# Substitutions in a nanobody against a DNA ligase D phosphoesterase domain

The target is a DNA ligase D 3'-phosphoesterase domain-containing protein from a Candidatus Aenigmatarchaeota archaeon. Its site combines largely hydrophobic strands with loops bearing charged side chains.

Target sequence: MPEKKKIFVVHDHRSKQHHFDFRLQWKGSLKSWAIPKKIDPKNLTSRKLAIPTENHPLSYASFQGTIQEGYGKGTVKIWDSGEWEPISLKENKWVFTLKGKRLKGTFVLVRFPAGWLFFKKKS

Starting nanobody: QVQLVETGGGLVQPGGSLKLSCAASGSSVTRYYMGWYRQAPGKQRELVATMNPKGNTLSEDSVKGRFTISRDNAKNTVYLQMNSLKPEDTAVYYCNAIRVGRYIQDYWGQGTQVTVSS

A model of the two together, with the target as the first chain:
């Protein structure tokens, strides 16, 4: 089966603390990272701490709304979404393109012993 | 909950050194991704250095080799040793604590000013 579009979504999660969740469709689910600091479209090359979180079902990509109780209580809004394409996927470094409304171009998720960093690649 | 108080900022000449302290209370620093961020006038707040709960560290490229994050678990304090200071290092420096659990916990100190000028 030929590879079809892979989606990404960035959820803006406003709970007790405001954060972003960056999610990539991968192998039938949404591989996810929490990004506790604001993603600013005017400064995407600044490296942001990204913390791996649980995968989510693909159906969660279209979710917006209020989670009333329990895990993730708060308001979730789609901040960006679109297609993503892998360029190089290694155990500790993912290089890929994003074709979103806000996030466009080549991006990196890289793992260091201290954690992951998310940023737009300069070129 | 954790409370963070930064100290150690001040005026220093280019090439000088400062050591910033971030005293934490209410929870152990070993539970958090501890970090130093800075904000220069007219610029966005950006990561300078971070330490994960296990004690592994990372410094941003612009300060690599000059700034070192460390911690003293007994004093529940995180440090930023700043060497070979340059005028472009002038900023307010903020201590930050992040914990990922059922939700993100993200705490800031009030900041301490560092000014590098002759």
């Amino acid at each position: 089966m030929p590879e079809k579009k892979k989606i990404f979504v960035v959820h803006d999660h406003r709970s007790k603390q405001h954060h972003f969740d960056f999610r990539l469709q991968w192998k039938g689910s949404l591989k996810s990272w929490a990004i506790p600091k604001k993603i600013d479209p005017k400064n995407l090359t600044s490296r942001k701490l990204a913390i791996p979180t649980e995968n989510h079902p693909l159906s969660y990509a279209s979710f917006q709304g209020t989670i009333q109780e329990g895990y993730g209580k708060g308001t979730v809004k789609i901040w960006d979404s679109g297609e993503w394409e892998p360029i190089s996927l290694k155990e500790n470094k993912w290089v890929f393109t994003l074709k979103g409304k806000r996030l466009k171009g080549t991006f990196v998720l890289v793992r260091f012993p201290a954690g992951w960093l998310f940023f737009k690649k300069k070129s | 909950q954790v409370q963070l108080v930064e100290t150690g900022g001040g005026l220093v000449q280019p090439g000088g050194s400062l050591k910033l302290s971030c005293a934490a209370s209410g929870s152990s620093v070993t539970r958090y991704y501890m970090g130093w961020y800075r904000q220069a006038p007219g610029k966005q707040r950006e990561l300078v250095a971070t330490m994960n709960p296990k004690g592994n560290t990372l410094s941003e490229d612009s300060v690599k080799g000059r700034f070192t994050i460390s911690r003293d678990n007994a004093k529940n304090t995180v440090y930023l040793q700043m060497n070979s200071l340059k005028p472009e290092d002038t900023a307010v420096y903020y201590c930050n604590a992040i914990r990922v659990g059922r939700y993100i916990q993200d705490y800031w100190g009030q900041g301490t000013q560092v000014t590098v000028s002759s």

Numbering is sequential along each chain, not by an antibody scheme. All structures and changes in binding here are computed, not measured. Each mutant is made from and compared with the working design, the best so far.

## Leucine at 100, phenylalanine at 104

Leucine in place of Val100 and phenylalanine in place of Ile104, both in CDR3, are predicted to strengthen binding. Leu100 keeps the target's Ile51 and adds Ala34. Phe104 gives up Ala34, retains the target's His19 and Pro36, and reaches Gln17 and His18. The larger side chains probably fill this surface better, though their contributions cannot be separated. Both carry forward.

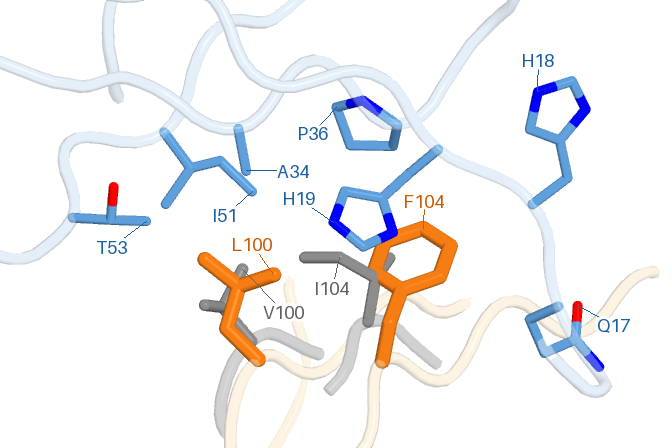
Leu100 and Phe104 near target His19, Ala34, Pro36 and Ile51, with old side chains gray, new ones orange and target residues blue. Each close-up shows one of several predicted models, with close polar atoms joined by dashes; the text goes by what most predictions agree on, which may be fewer bonds.

## Tyrosine at 106

Tyrosine in place of CDR3's Asp106 is computed to be strongly unfavorable. The aspartate forms a salt bridge with the target's Lys37, which a bulky neutral ring cannot reproduce, and the mutant finds no reliable pose. Asp106 stays.

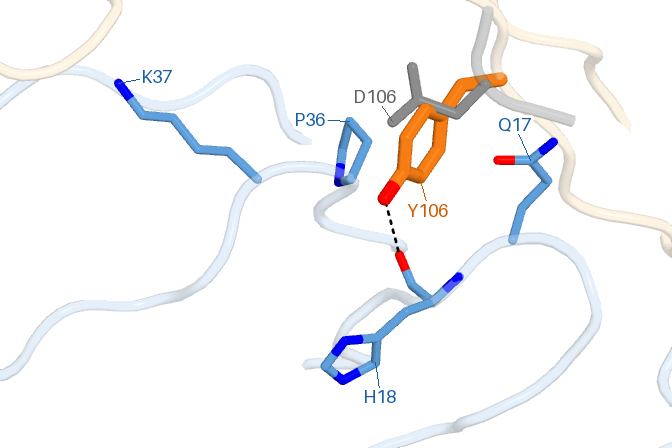
Tyrosine in place of Asp106, beside target Gln17 and Lys37.

## Tryptophan at 59

With tryptophan in place of Ser59 in CDR2, the nanobody is a better predicted binder. Serine makes no consistent contact, and tryptophan only grazes the target's Phe112 and Leu117, so the benefit may be indirect. Binder Leu58 gains target Gly115 and binder Arg102 pairs with target Glu69, although binder Asp61 loses its salt bridge to target Arg47. Trp59 joins the working design.

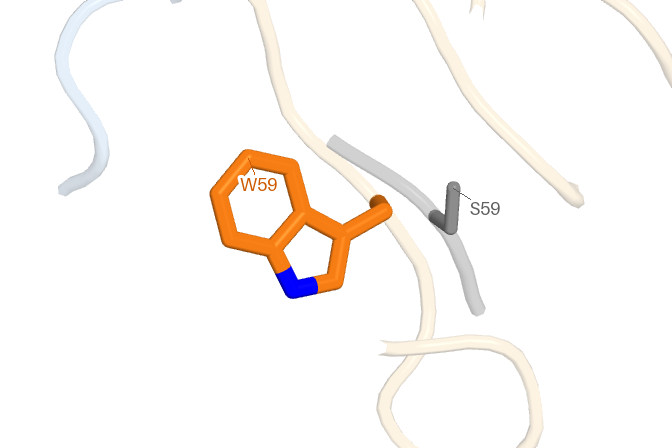
Tryptophan in place of Ser59, with no target residue near enough to draw.

## Alanine at 59, asparagine at 106

Alanine in place of Trp59, with asparagine in place of Asp106, is predicted to be very damaging. Ala59 has no lasting contact. Asn106 loses the Lys37 salt bridge and a backbone hydrogen bond to the target's Gln17. Since asparagine resembles aspartate in shape, the missing charge is a likely cause, though losing tryptophan may contribute. Neither is kept.

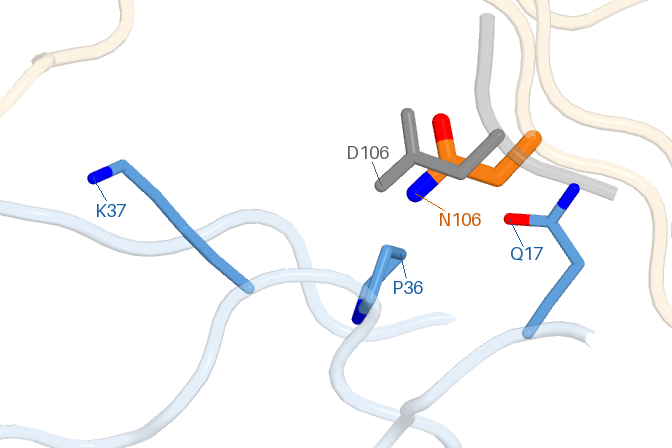
Asparagine in place of Asp106, near target Gln17, Pro36 and Lys37.

## Arginine at 54, glycine at 56, alanine at 101

Arginine in place of Lys54, glycine in place of Asn56 and alanine in place of Gly101 make a much poorer predicted binder, with no dependable pose. Lys54 has no regular contact, but Asn56, also in CDR2, rests on the target's Pro113 and Ala114, and Gly101 bonds backbone to backbone with target Gly72. Removing the Asn56 side chain may be costly, but this is not isolated. All are dropped.

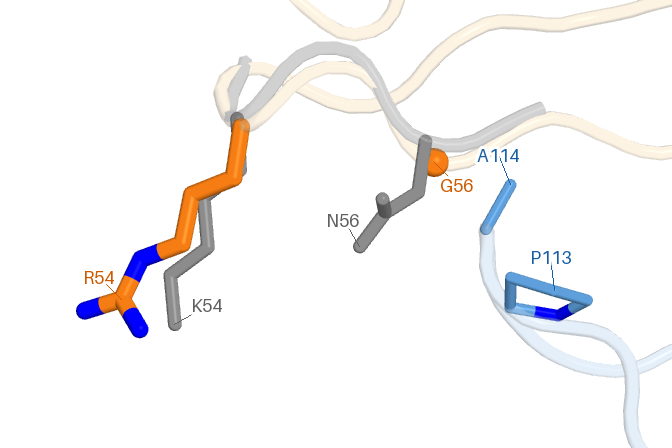
Arg54 and Gly56, with target Pro113 and Ala114.

## Tyrosine at 58 and 100, leucine at 106

Binding is predicted to weaken sharply with tyrosine in place of both Leu58 and Leu100 and leucine in place of Asp106. The pose shifts. CDR2's Tyr58 loses the target's Gly115 and Trp116, Tyr100 loses Ala34 and Tyr71, and Leu106 cannot pair with Lys37. Binder Tyr37 and Asn96 also release that lysine. The working design is unchanged.

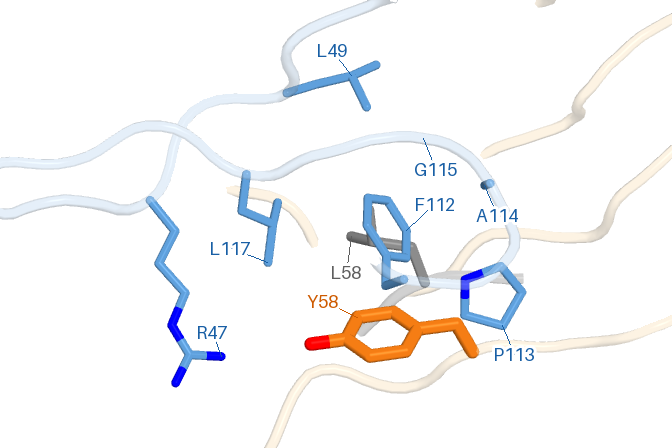
Tyrosine in place of Leu58, near target Phe112, Gly115 and Leu117.

## Serine at 57, tyrosine at 100

Serine in place of Thr57 plus tyrosine in place of Leu100 is computed to be highly unfavorable. No convincing pose emerges. Thr57 in CDR2 only brushes the target, whereas Leu100 nestles against its Ala34, Ile51 and Tyr71, so an oversized ring is the likelier problem. Both are discarded.

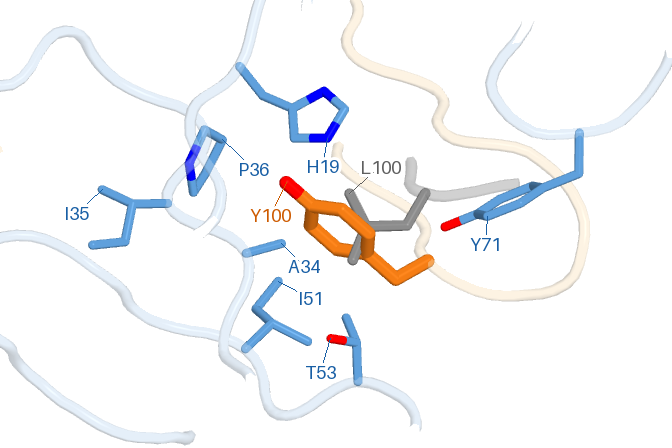
Tyrosine in place of Leu100, among target Ala34, Ile51 and Tyr71.

## Isoleucine at 58 and 104, glutamine at 106

A far poorer predicted binder results from isoleucine in place of both Leu58 and Phe104 and glutamine in place of Asp106. These alter the packing on the target's Phe112 and His19 and remove the charge facing Lys37. Without a trustworthy pose, the loss cannot be apportioned. None carries forward.

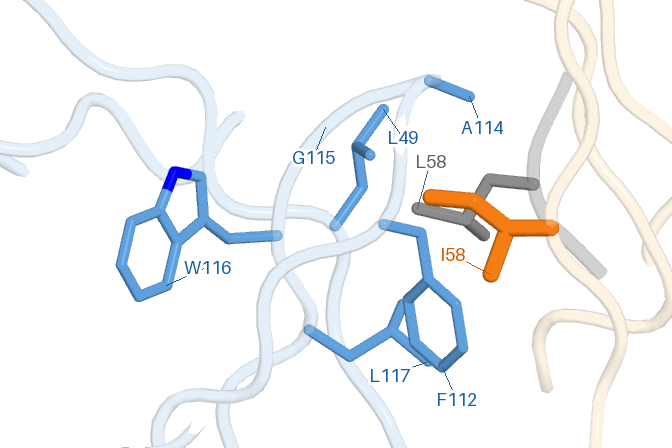
Isoleucine in place of Leu58, near target Phe112, Trp116 and Leu117.

## Serine at 31, alanine at 101, proline at 102

Serine in place of Arg31, alanine in place of Gly101 and proline in place of Arg102 are together predicted to be advantageous. Position 31 in CDR1 makes no stable contact either way. Ala101 and Pro102 just skim the target's Tyr71, giving up the Gly72 hydrogen bond and Glu69 salt bridge, so new contacts hardly explain the gain. Removing Arg102 may relieve repulsion from the target's Lys73, and proline may stiffen CDR3. All three are adopted.

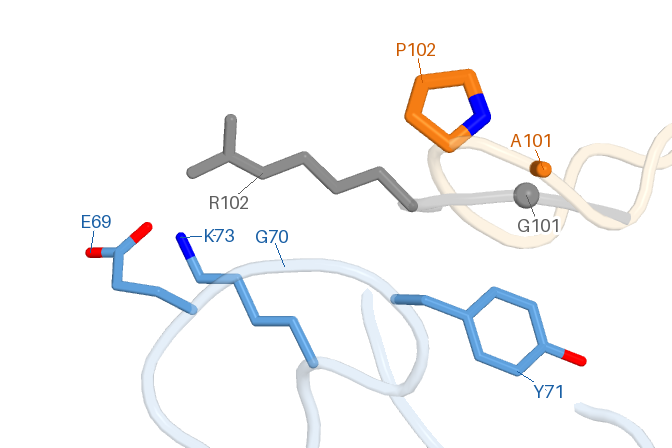
Ala101 and Pro102 beside target Glu69, Tyr71 and Lys73.

## Tyrosine at 96

Tyrosine in place of Asn96, at the base of CDR3, is predicted to weaken binding greatly. The small amide hydrogen-bonds to the target's Lys37, and a ring probably crowds that spot, though the mutant's pose is too uncertain to tell. Asn96 remains.

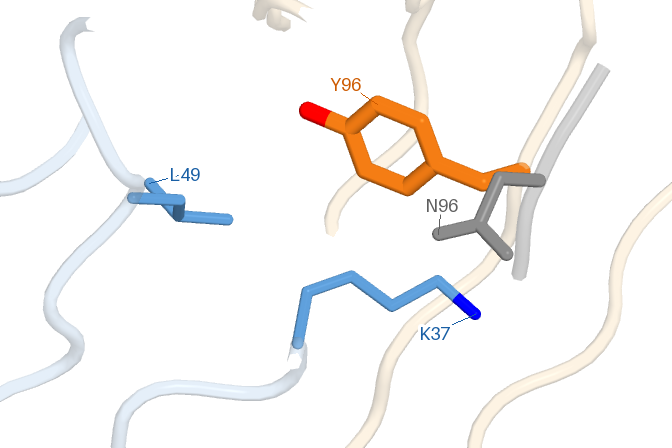
Tyrosine in place of Asn96, near target Lys37 and Leu49.

## Tyrosine at 58, valine at 106

Pairing tyrosine in place of Leu58 with valine in place of Asp106 is computed to be very unfavorable. The mutant has no credible pose. Valine cannot form the Lys37 salt bridge, and tyrosine may fit poorly where leucine meets the target's Phe112 and Leu117. Neither is retained.

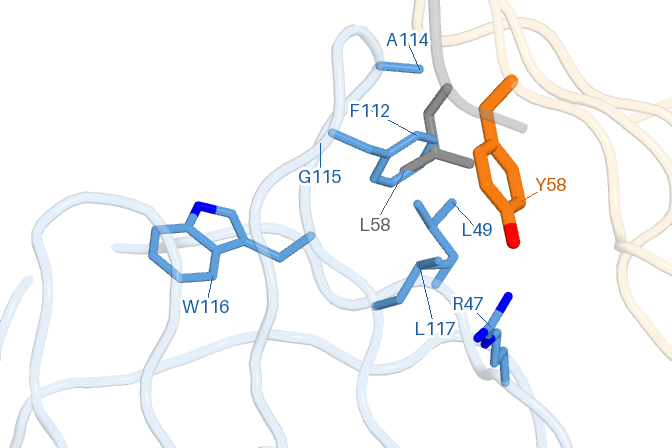
Tyrosine in place of Leu58, beside target Phe112, Ala114 and Leu117.

## Methionine at 33, glutamine at 104

Methionine in place of Tyr33 and glutamine in place of Phe104 are predicted to be severely damaging, and leave the pose uncertain. CDR1's Tyr33 lies on the target's Ile51, while Phe104 spans Gln17 to His19 and Pro36. Flexible chains presumably replace those flat faces poorly. Both rings stay.

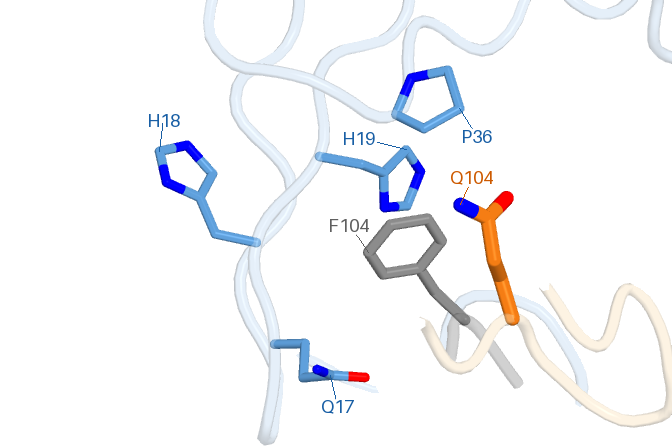
Glutamine in place of Phe104, overlaid on the earlier pose beside target His18, His19 and Pro36.

## Arginine at 33, tyrosine at 58

The mutant with arginine in place of Tyr33 and tyrosine in place of Leu58 is a much poorer predicted binder. Arg33 still meets the target's Ile51 and bonds to the Ala114 backbone, but the pose moves. Tyr58 keeps target Phe112 and gains Leu49 while losing Ala114, Gly115 and Leu117, and framework Tyr37 leaves the target's Lys37. The pair is set aside.

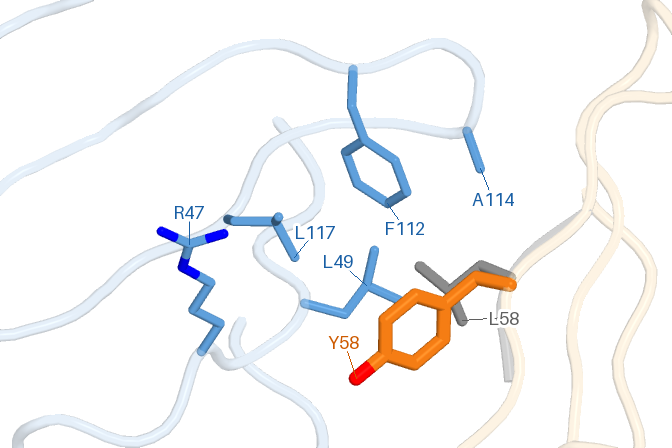
Tyrosine in place of Leu58 near target Leu49 and Phe112, with the earlier binder overlaid on the mutant's pose.

## Isoleucine at 58, methionine at 104

Isoleucine in place of Leu58, with methionine in place of Phe104, is predicted to weaken binding substantially. Ile58 keeps leucine's partners, but neighboring Thr57 loses a backbone hydrogen bond to the target's Ala114, and Trp59 loses target Phe112. Met104 no longer reaches the target's Gln17 or His18. Either change could be responsible, and neither is kept.

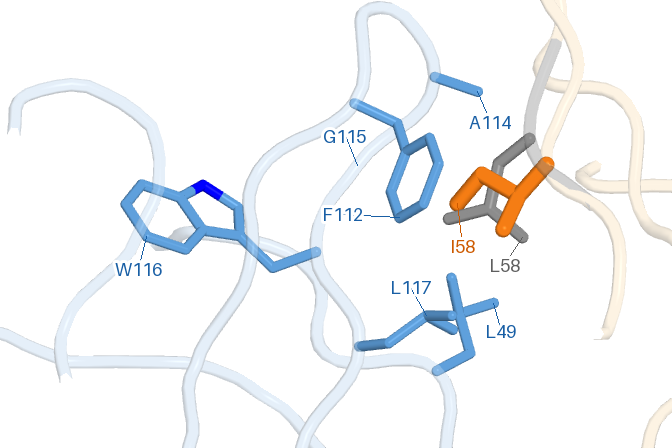
Isoleucine in place of Leu58, against target Phe112, Ala114, Gly115 and Leu117.

## Lysine at 52

Lysine in place of Asn52 in CDR2 is computed to be strongly unfavorable. Asparagine sits against the target's Ala114, whereas lysine meets Pro36 in a different pose, suggesting that the long, charged chain does not fit the original one. Asn52 stays.

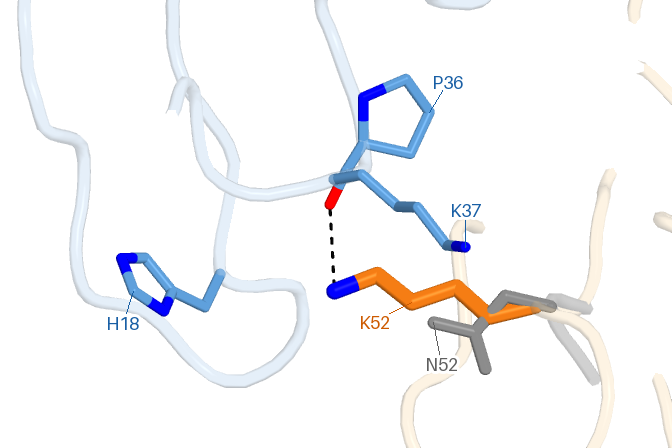
Lysine in place of Asn52 near target Pro36 and Lys37, with the earlier binder overlaid on the mutant's pose.

## What the target wants

The best design carries Ser31, Trp59, Leu100, Ala101, Pro102 and Phe104. It is a far better predicted binder than the start, with a confidently modelled interface.

Final nanobody: QVQLVETGGGLVQPGGSLKLSCAASGSSVTSYYMGWYRQAPGKQRELVATMNPKGNTLWEDSVKGRFTISRDNAKNTVYLQMNSLKPEDTAVYYCNAIRLAPYFQDYWGQGTQVTVSS

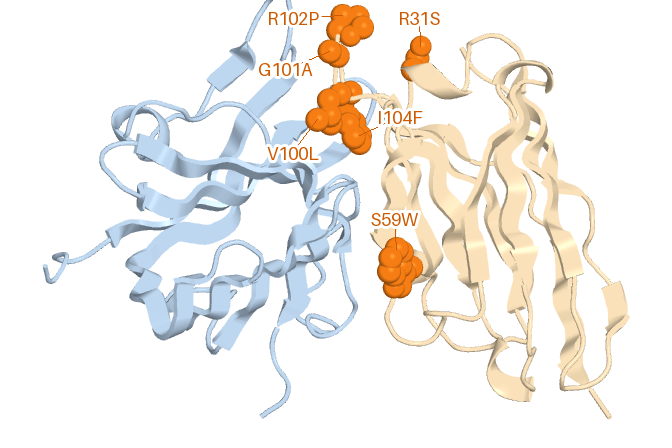
The final complex, with the target pale blue, the binder pale orange and substituted side chains as orange spheres.

The predictions favor surrounding the target's Lys37 with an acid at binder position 106, a small amide at 96, and packing from framework Tyr37 and Trp108. They favor leucine at 100 and tyrosine at 33 against target Ile51, and phenylalanine at 104 across His18, His19 and Pro36. Along the target's Phe112 to Leu117 stretch, they favor asparagines at 52 and 56, leucine at 58 and tryptophan at 59.

They argue against neutral residues at 106, tyrosine at 96 and lysine at 52. Tyrosine at 58 or 100, isoleucine at 58 and nonaromatic residues at 33 or 104 also look unfavorable, though these were tried only in combinations.